# Side-chain edits in a minibinder against a DUF3231 family protein

The target was a DUF3231 family protein from Bacillaceae.

Target sequence: MLVDKGLYMRSPHVIPVKETSFVESKKFMGGLFGDKRPLNVIEITNIYINLKRNALGKTIMVGFSQVAQSKEVGQFMTRGGDIAAKHTKVFSEFLEESYLPVSMSWDMEVTDSTSPPFSEKLMMFMTTSLIALSAGIYATSAASSARKDISLNFIRLSAEIANYAEDGANILIKNGWFEEPPHPADHDELANR

Starting minibinder sequence: DDEIEEFFNKLFSGVDAAKAKLKKSSDDDDDDDEEVEELLKALDRTYRLVTRLYESFLKAEDQ

Here is the predicted structure of the unmutated complex.
């Protein structure tokens, strides 16, 4: 599993330990008094919106991975789908921990979509743009979340997808797809090699 | 169009606010300096990615 290979084992001590220590140090007294402070309405909204965005993003990137022509684009899309699934789980766990999340419409549409054939230039541009947008939305969610463990988690997750989006931008640059929406001539030029 | 501009301005302000919040938290805890620097760099990267996305919207509008 790509998630198991990359996420846990490479830098877990920095991220999990800091997250755990951060949460424990900030909430230690609260836990002793039994108040696992429920998420406020803003925090619930931030988590829920980003949960829905990740569910949609996973659908899109899995679909793109199924129709990608090159190994590089296919692997990029598969990695993106895995990241979206991971983030969905993180947000779901926050809802379950702090509120009655099972009543939060967990039956949101699970995709059954098949993506129409897109050029790899267009798929890379759309995916990289989607993730750049998500990174910004995570940062905004961090800023508006009063609970510091929620805010810090949004920042850490934003960092992960910013790195992913940067890798996408590098693929776009390497293939000459950087500046404008994909153009058919650019595809033909690459295909002639 | 005004709606798209307002949306992106909120994203930029949110990234700036997230950076400020992270720096303030860092002042309270010296043990996180390496992670804080990495996260600040990532937020700067996010800002640039959002800027590029916004510029793409502006170019598409002109066409």
């Amino acid at each position: 599993m790509l998630v198991d290979k990359g996420l846990y084992m490479r830098s877990p001590h920095v991220i999990p330990v800091k997250e755990t220590s951060f949460v424990e140090s900030k909430k230690f007294m609260g836990g002793l008094f039994g108040d696992k402070r429920p998420l406020n309405v803003i925090e619930i909204t931030n988590i829920y919106i980003n949960l829905k965005r990740n569910a949609l993003g996973k659908t899109i990137m899995v679909g793109f991975s199924q129709v990608a022509q090159s190994k590089e684009v296919g692997q990029f899309m598969t990695r993106g789908g895995d990241i979206a699934a991971k983030h969905t789980k993180v947000f779901s766990e926050f809802l379950e921990e702090s509120y009655l999340p099972v009543s939060m419409s967990w039956d949101m549409e699970v995709t059954d979509s098949t993506s129409p054939p897109f050029s790899e230039k267009l798929m890379m541009f759309m995916t990289t743009s989607l993730i750049a947008l998500s990174a910004g939305i995570y940062a905004t969610s961090a800023a508006s979340s009063a609970r510091k463990d929620i805010s810090l988690n949004f920042i850490r997750l934003s960092a992960e997808i910013a790195n992913y989006a940067e890798d996408g931008a590098n693929i776009l640059i390497k293939n000459g797809w950087f500046e404008e929406p994909p153009h058919p001539a650019d595809h033909d030029e690459l295909a002639n090699r | 169009d005004d709606e798209i501009e307002e949306f992106f301005n909120k994203l930029f302000s949110g990234v700036d606010a997230a950076k400020a919040k992270l720096k303030k938290s860092s002042d309270d805890d010296d043990d996180d300096d390496e992670e804080v620097e990495e996260l600040l760099k990532a937020l700067d990267r996010t800002y640039r990615l959002v800027t590029r996305l916004y510029e793409s919207f502006l170019k598409a509008e002109d066409q």

All structures and outcomes described here were predicted by computation, and none was tested experimentally.

## Leu22Tyr, Leu39Ile, Val50Tyr and Leu53Tyr

The mutant combining Leu22Tyr, Leu39Ile, Val50Tyr and Leu53Tyr was a far poorer predicted binder than the starting design, which served as the reference. Originally, binder Leu22 and Leu39 met target Ile155, with Leu39 also reaching target Arg156. Binder Val50 grazed target Ala132 and Gly136, and binder Leu53 lay against target Ser129 and Leu133. The mutant could not be placed reliably. Three bulky tyrosines may have crowded the interface, but no single edit could be blamed.

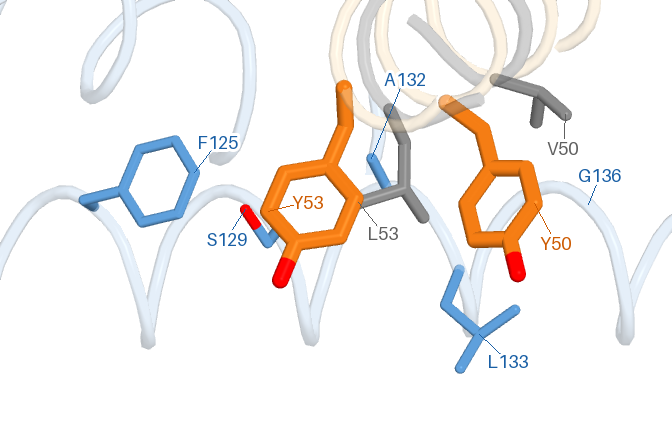
Leu53Tyr and Val50Tyr overlaid on the reference pose near target Ser129, Ala132, Leu133 and Gly136, with old side chains in gray, new ones in orange and target residues in blue. Throughout, dashed lines are the polar contacts of just the one model drawn; the discussion ignores those that don't recur across predictions.

## Ala18Gly, Lys21Ile, Glu35Asp and Ala42Ile

Together, Ala18Gly, Lys21Ile, Glu35Asp and Ala42Ile gave a much poorer predicted binder. In the reference, binder Ala18 and Ala42 rested on target Ala139 and Ala159, respectively. Binder Lys21 donated hydrogen bonds to the target backbone at Ala142, Ala143 and Ser145, and binder Glu35 formed a salt bridge with target Arg156. Isoleucine cannot supply those hydrogen bonds, and aspartate has less reach than glutamate, but without a dependable pose these explanations remained conjecture.

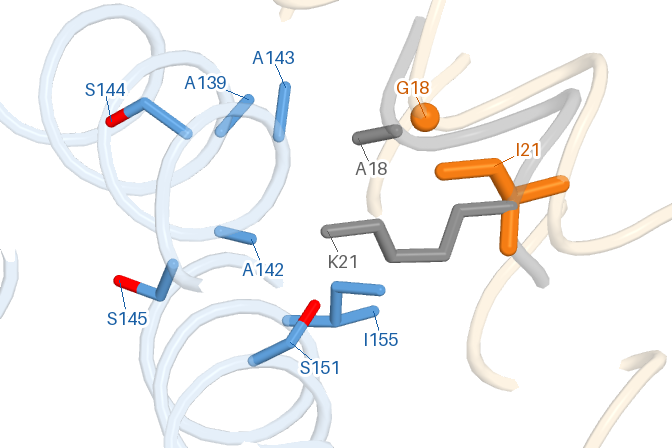
Lys21Ile and Ala18Gly superimposed on the reference pose beside target Ala139, Ala142, Ala143 and Ser145.

## Lys21Met

Lys21Met alone, in the binder's first helix, produced a far poorer predicted binder. Methionine settled against target Ala142 and Ser151, but the hydrogen bonds to the target backbone disappeared. That backbone lies where a helix gives way to a loop, a setting in which exposed carbonyl oxygens suit an ammonium group. Since methionine is also long and flexible, the loss probably reflected the missing charged tip.

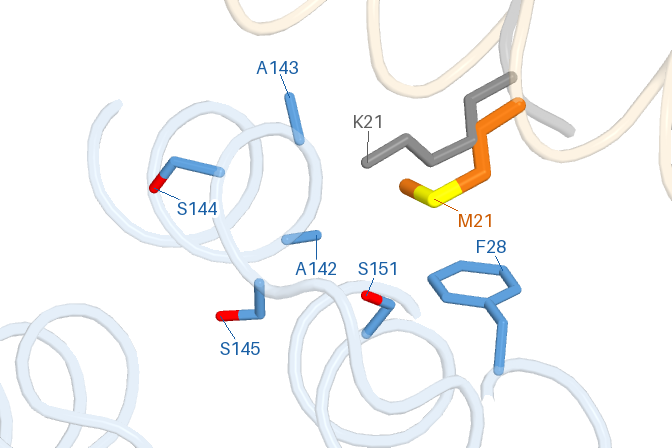
Lys21Met with target Ala142, Ala143, Ser145 and Ser151.

## Leu22Val

With Leu22Val, the design became a much poorer predicted binder. Valine still touched target Ile155 from the first helix, and binder Lys21 gained a hydrogen bond to target Ser151, but binder Leu43 lost its contact with target Ile155. The shorter side chain may have loosened the hydrophobic cluster around that isoleucine, at least in this sequence background.

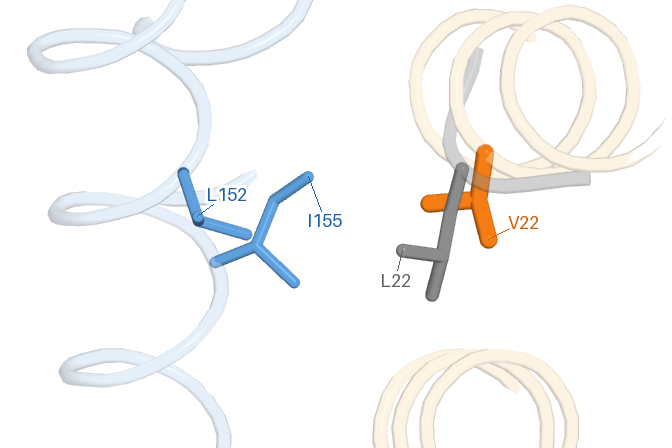
Leu22Val beside target Leu152 and Ile155.

## Asp32Tyr

Asp32Tyr left predicted binding essentially unchanged and was not retained. The aspartate, in the loop between the binder's helices, had no lasting contact with the target, and tyrosine only brushed target Leu152. So glancing a contact presumably buried too little of the ring to matter.

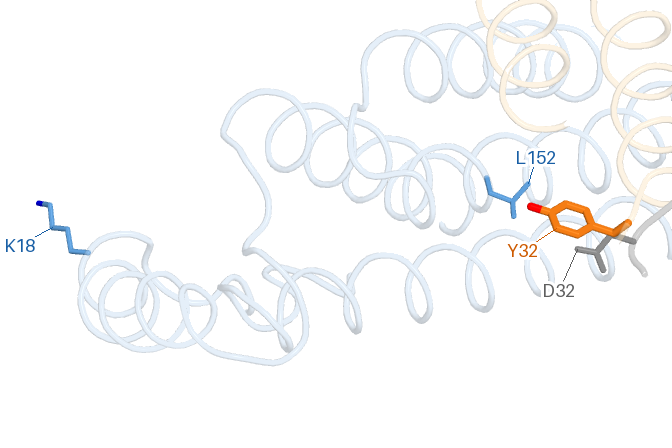
Asp32Tyr with target Lys18 and Leu152.

## Leu43Ile

A far poorer predicted binder resulted from Leu43Ile in the second helix. Leucine had pressed against target Ile155, whereas the mutant had no trustworthy placement on the target. The two residues are equal in size, but isoleucine branches closer to the backbone. The result suggested that this position depended on side-chain shape as well as hydrophobicity.

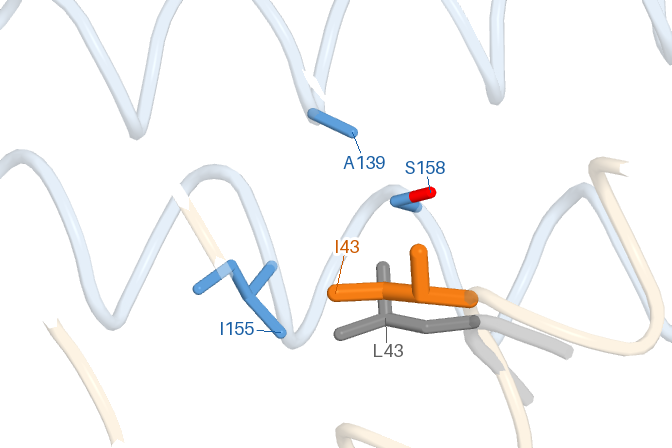
Leu43Ile near target Ala139, Ile155 and Ser158.

## Ala18Met

The Ala18Met mutant was a much poorer predicted binder. In the reference, this methyl group on the first helix sat directly against target Ala139, a pairing that lets two helices approach closely. Methionine probably needed more room than was available, although the mutant's pose was too uncertain to show a particular clash.

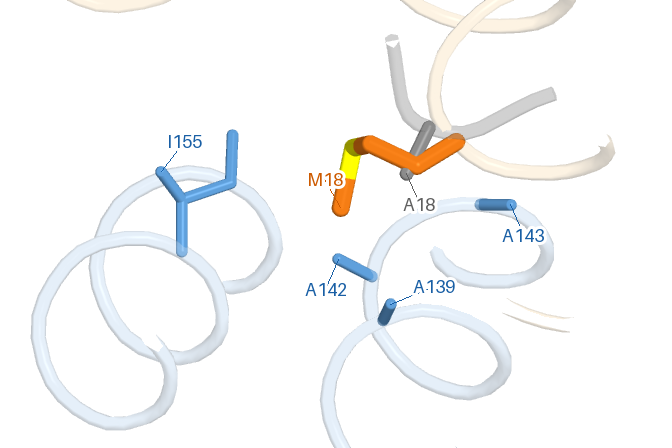
Ala18Met with target Ala139, Ala142, Ala143 and Ile155.

## Leu11Val

Leu11Val made the design a poorer predicted binder. Leucine had extended from the first helix across target Gly136 and Ile137, while valine kept only the glycine contact. Because glycine leaves a hollow in a helix surface, the longer side chain seemed better able to cover it and still reach the neighboring isoleucine.

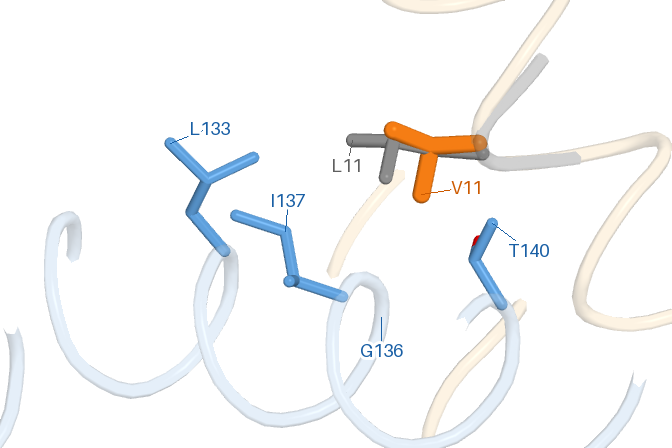
Leu11Val opposite target Leu133, Gly136, Ile137 and Thr140.

## Leu49Phe

Introducing Leu49Phe into the second helix yielded a far poorer predicted binder. The ring kept leucine's contacts with target Ala132, Ala162 and Ala165 and added target Glu166. Binder Leu53 and Ser56 also gained contacts, with target Ala132 and Phe125 respectively. However, binder Arg45 no longer lay against target Ala162 and Glu166. The ring may have been too large for this alanine patch, gaining contacts at the expense of a neighbor's fit.

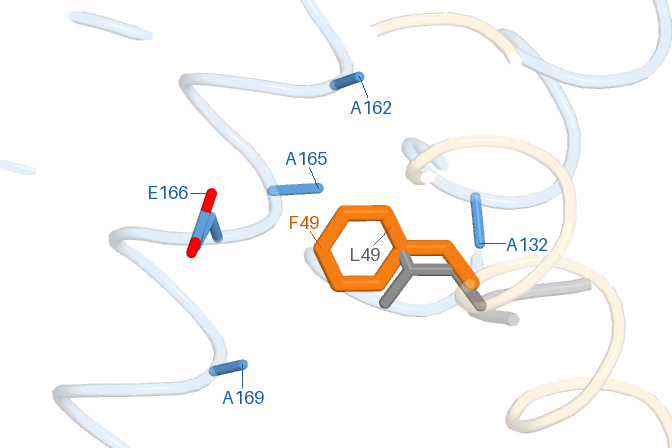
Leu49Phe among target Ala132, Ala162, Ala165 and Glu166.

## Ser13Asp, Ser25Phe, Arg52Val and Glu55Arg

The mutant carrying Ser13Asp, Ser25Phe, Arg52Val and Glu55Arg was a better predicted binder and became the reference. Binder Ser25 had made no persistent contact, but phenylalanine there covered target Lys148, Ser151 and Leu152. In the second helix, Val52 preserved arginine's contact with target Phe178 and added target Pro181. Binder position 13 remained unengaged, and Arg55 merely skimmed target Pro182. New nonpolar packing at positions 25 and 52 was a plausible explanation, although none of these edits was tested alone.

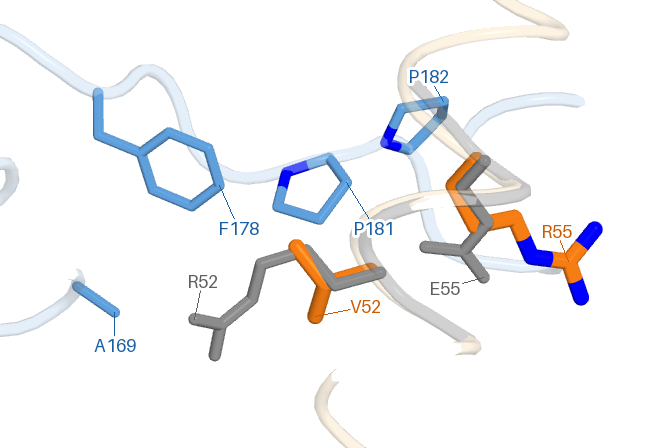
Arg52Val and Glu55Arg with target Phe178, Pro181 and Pro182.

## Ala42Ser

Ala42Ser gave neither a better nor a poorer predicted binder than the new reference, and alanine stayed. Both residues contacted target Ala159 from the second helix. Serine was apparently small enough to fit, while its hydroxyl brought no evident advantage opposite a methyl group.

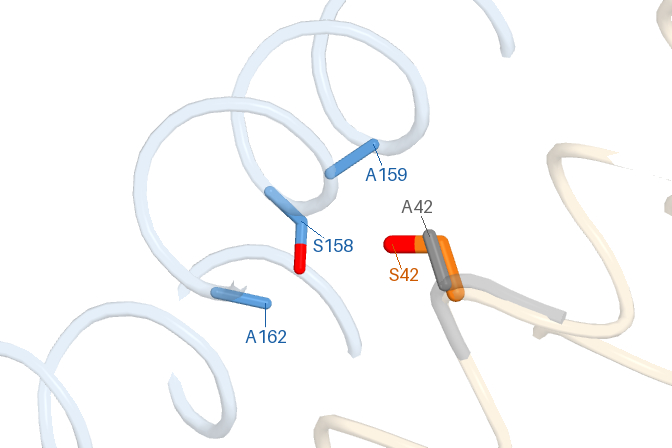
Ala42Ser facing target Ser158, Ala159 and Ala162.

## Lys21Phe

Lys21Phe turned the reference into a far poorer predicted binder. Lysine's hydrogen bonds to the target backbone and to target Ser151 gave way to ring contacts with target Lys148, Ser151 and Ile155. Binder Ala18 gained a contact with target Ile155, but binder Phe25 lost target Lys148 and Ser151, suggesting that the two rings competed for one surface. As with methionine, nonpolar packing appeared unable to replace lysine's hydrogen bonds.

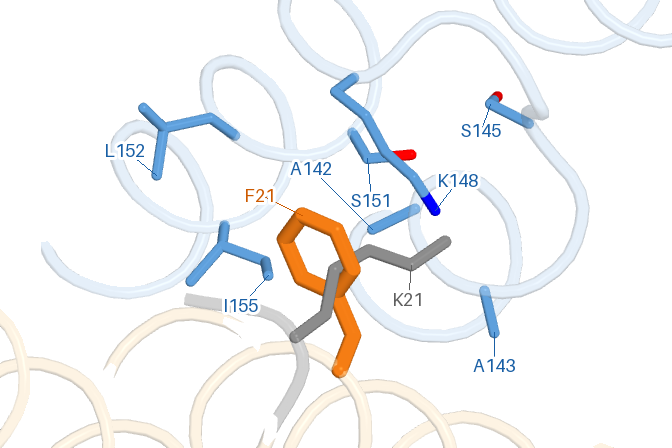
Lys21Phe with target Ala142, Ala143, Ser145, Lys148, Ser151 and Ile155.

## Leu49Thr

The outcome of Leu49Thr was a much poorer predicted binder. Leucine had contacted target Ala162 and Ala165, whereas threonine met only target Ala132. Binder Leu53 also picked up that alanine, but binder Leu22 lost target Ile155. Taken with Leu49Phe, this implied a narrow tolerance at position 49, where neither a larger aromatic nor a smaller polar residue matched leucine.

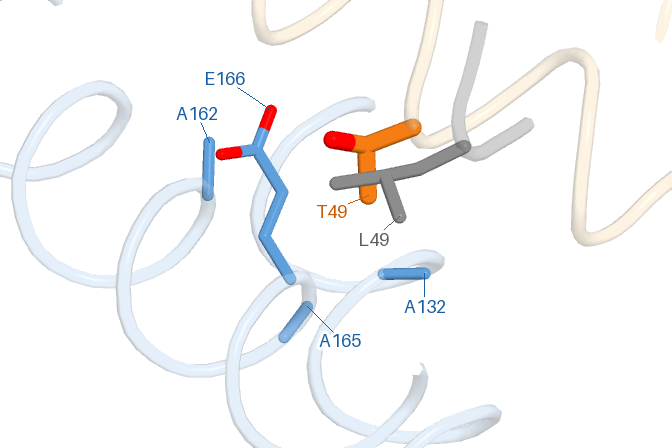
Leu49Thr beside target Ala132, Ala162, Ala165 and Glu166.

## Asp31Ile

Asp31Ile, in the binder's loop, produced a better predicted binder and was carried forward into the reference. Aspartate had made only marginal contact with target Lys148, while isoleucine rested on target Leu152. Binder Phe25 already touched that leucine, so the edit probably extended an existing hydrophobic patch at the edge of the interface.

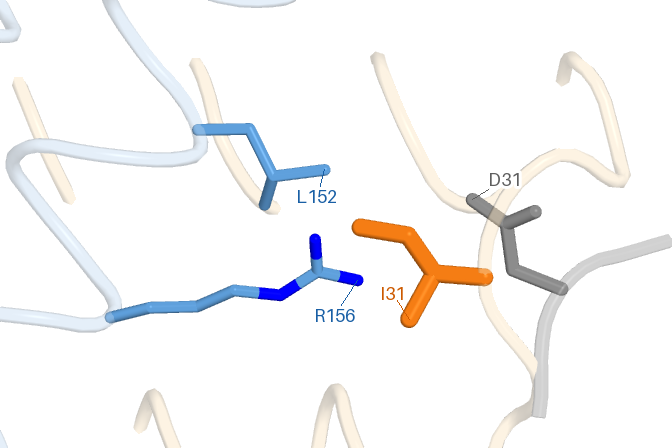
Asp31Ile near target Leu152 and Arg156, with the earlier binder superimposed on the mutant's pose.

## Lys59Arg

With Lys59Arg, predicted binding stayed about level, and the reference was kept. Near the end of the second helix, lysine had scarcely reached target Glu180, and arginine instead lay against target Pro181. The edit preserved the positive charge, and the peripheral contact it added seemed to count for little.

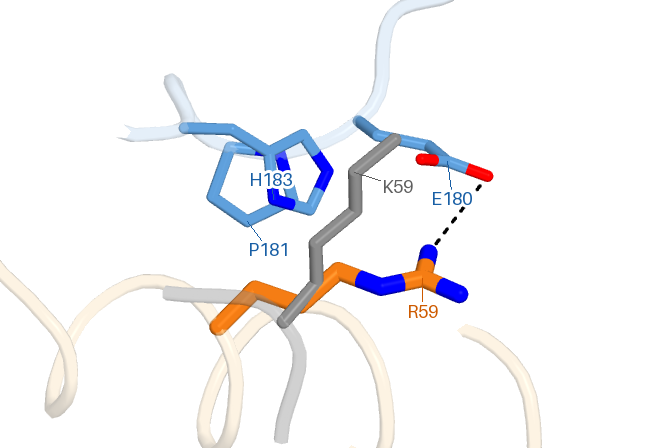
Lys59Arg with target Glu180, Pro181 and His183.

## Val15Phe, Arg45His, Arg48Tyr and Leu49Phe

Combining Val15Phe, Arg45His, Arg48Tyr and Leu49Phe resulted in a far poorer predicted binder. Binder Phe15 spread beyond target Ala139 onto Ala135 and Gly136, while binder Thr46 shifted from target Ala135 to Ala162. Binder Phe49 left target Ala162 for a wider patch that included Thr128, Ala169 and Phe178.

Polar contacts receded as the rings spread. Binder Arg45 had formed a hydrogen bond with target Asn163 and a salt bridge with target Glu166, but histidine only grazed the glutamate, and binder Tyr48 lost arginine's faint contact with it. Both lost polar bonds and crowding may have contributed, and Leu49Phe had already been harmful by itself.

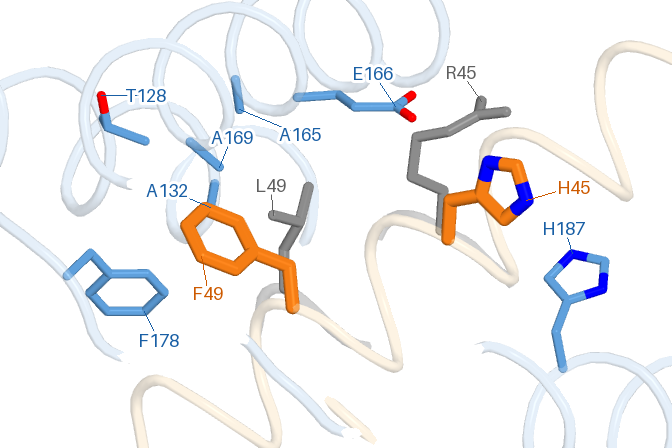
Leu49Phe and Arg45His near target Thr128, Ala132, Ala165, Glu166 and Phe178, with the earlier binder overlaid on the mutant's pose.

## Leu22Val, Arg45Lys, Ser56Ile and Lys59Arg

Leu22Val, Arg45Lys, Ser56Ile and Lys59Arg together made a better predicted binder, which became the reference. Binder Ser56 had lacked a stable partner, whereas isoleucine engaged target Phe125 and Phe178. Binder Lys45 retained the hydrogen bond to target Asn163 and the salt bridge with target Glu166. Binder Val22 still met target Ile155, Arg59 lightly touched target Pro181, and Phe25 lost its contact with target Ser151.

Burial of the two target rings by Ile56 offered a reasonable explanation, but no mutant isolated it. Leu22Val had been very damaging in the starting design, and the contacts did not reveal whether its cost had vanished here or was outweighed.

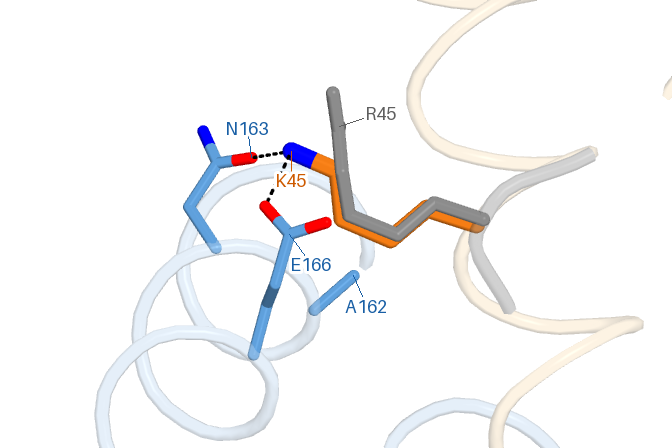
Arg45Lys with target Ala162, Asn163 and Glu166.

## The final design and the target's preferences

This last mutant was the best design overall, a far better predicted binder than the start, with a confidently modelled interface. It carried Ser13Asp, Leu22Val, Ser25Phe, Asp31Ile, Arg45Lys, Arg52Val, Glu55Arg, Ser56Ile and Lys59Arg.

Final minibinder sequence: DDEIEEFFNKLFDGVDAAKAKVKKFSDDDDIDDEEVEELLKALDKTYRLVTVLYRIFLRAEDQ

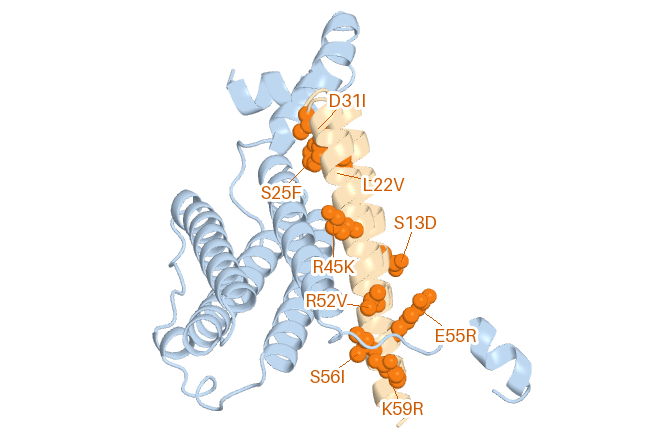
The whole final complex, with the target in pale blue, the binder in pale orange and side chains that differ from the start as orange spheres.

The predictions favored a closely fitted aliphatic center against the target's alanine-rich helices. On the binder, this meant leucine at position 11 over target Gly136 and Ile137, leucine at 49 over target Ala162 and Ala165, and small residues at 18 and 42 opposite target Ala139 and Ala159. Binder positions 22 and 39 supplied aliphatic packing around target Ile155, and nearby position 43 preferred leucine to isoleucine. Binder Phe7, Val15, Thr46 and Leu53 completed this surface, although none was varied alone.

Long, positively charged side chains were favored at two polar sites. The clearest case was binder Lys21, bonded to the target backbone at Ala142, Ala143 and Ser145. At binder position 45, either arginine or lysine reached target Asn163 and Glu166. Acidic binder residues supplied further salt bridges, from Glu35 to target Arg156 and from Asp28 and Asp30 to target Lys148.

Predicted gains accompanied new hydrophobic contacts at the margins: binder Phe25 and Ile31 around target Leu152, and binder Val52 and Ile56 on the patch formed by target Phe125 and Phe178. Of these, only Ile31 was shown to help by itself. Overall, the predictions favored extending those margins while avoiding nonpolar replacements for Lys21, shorter residues at binder positions 11 and 49, and bulky side chains in the center, even where they touched more of the target.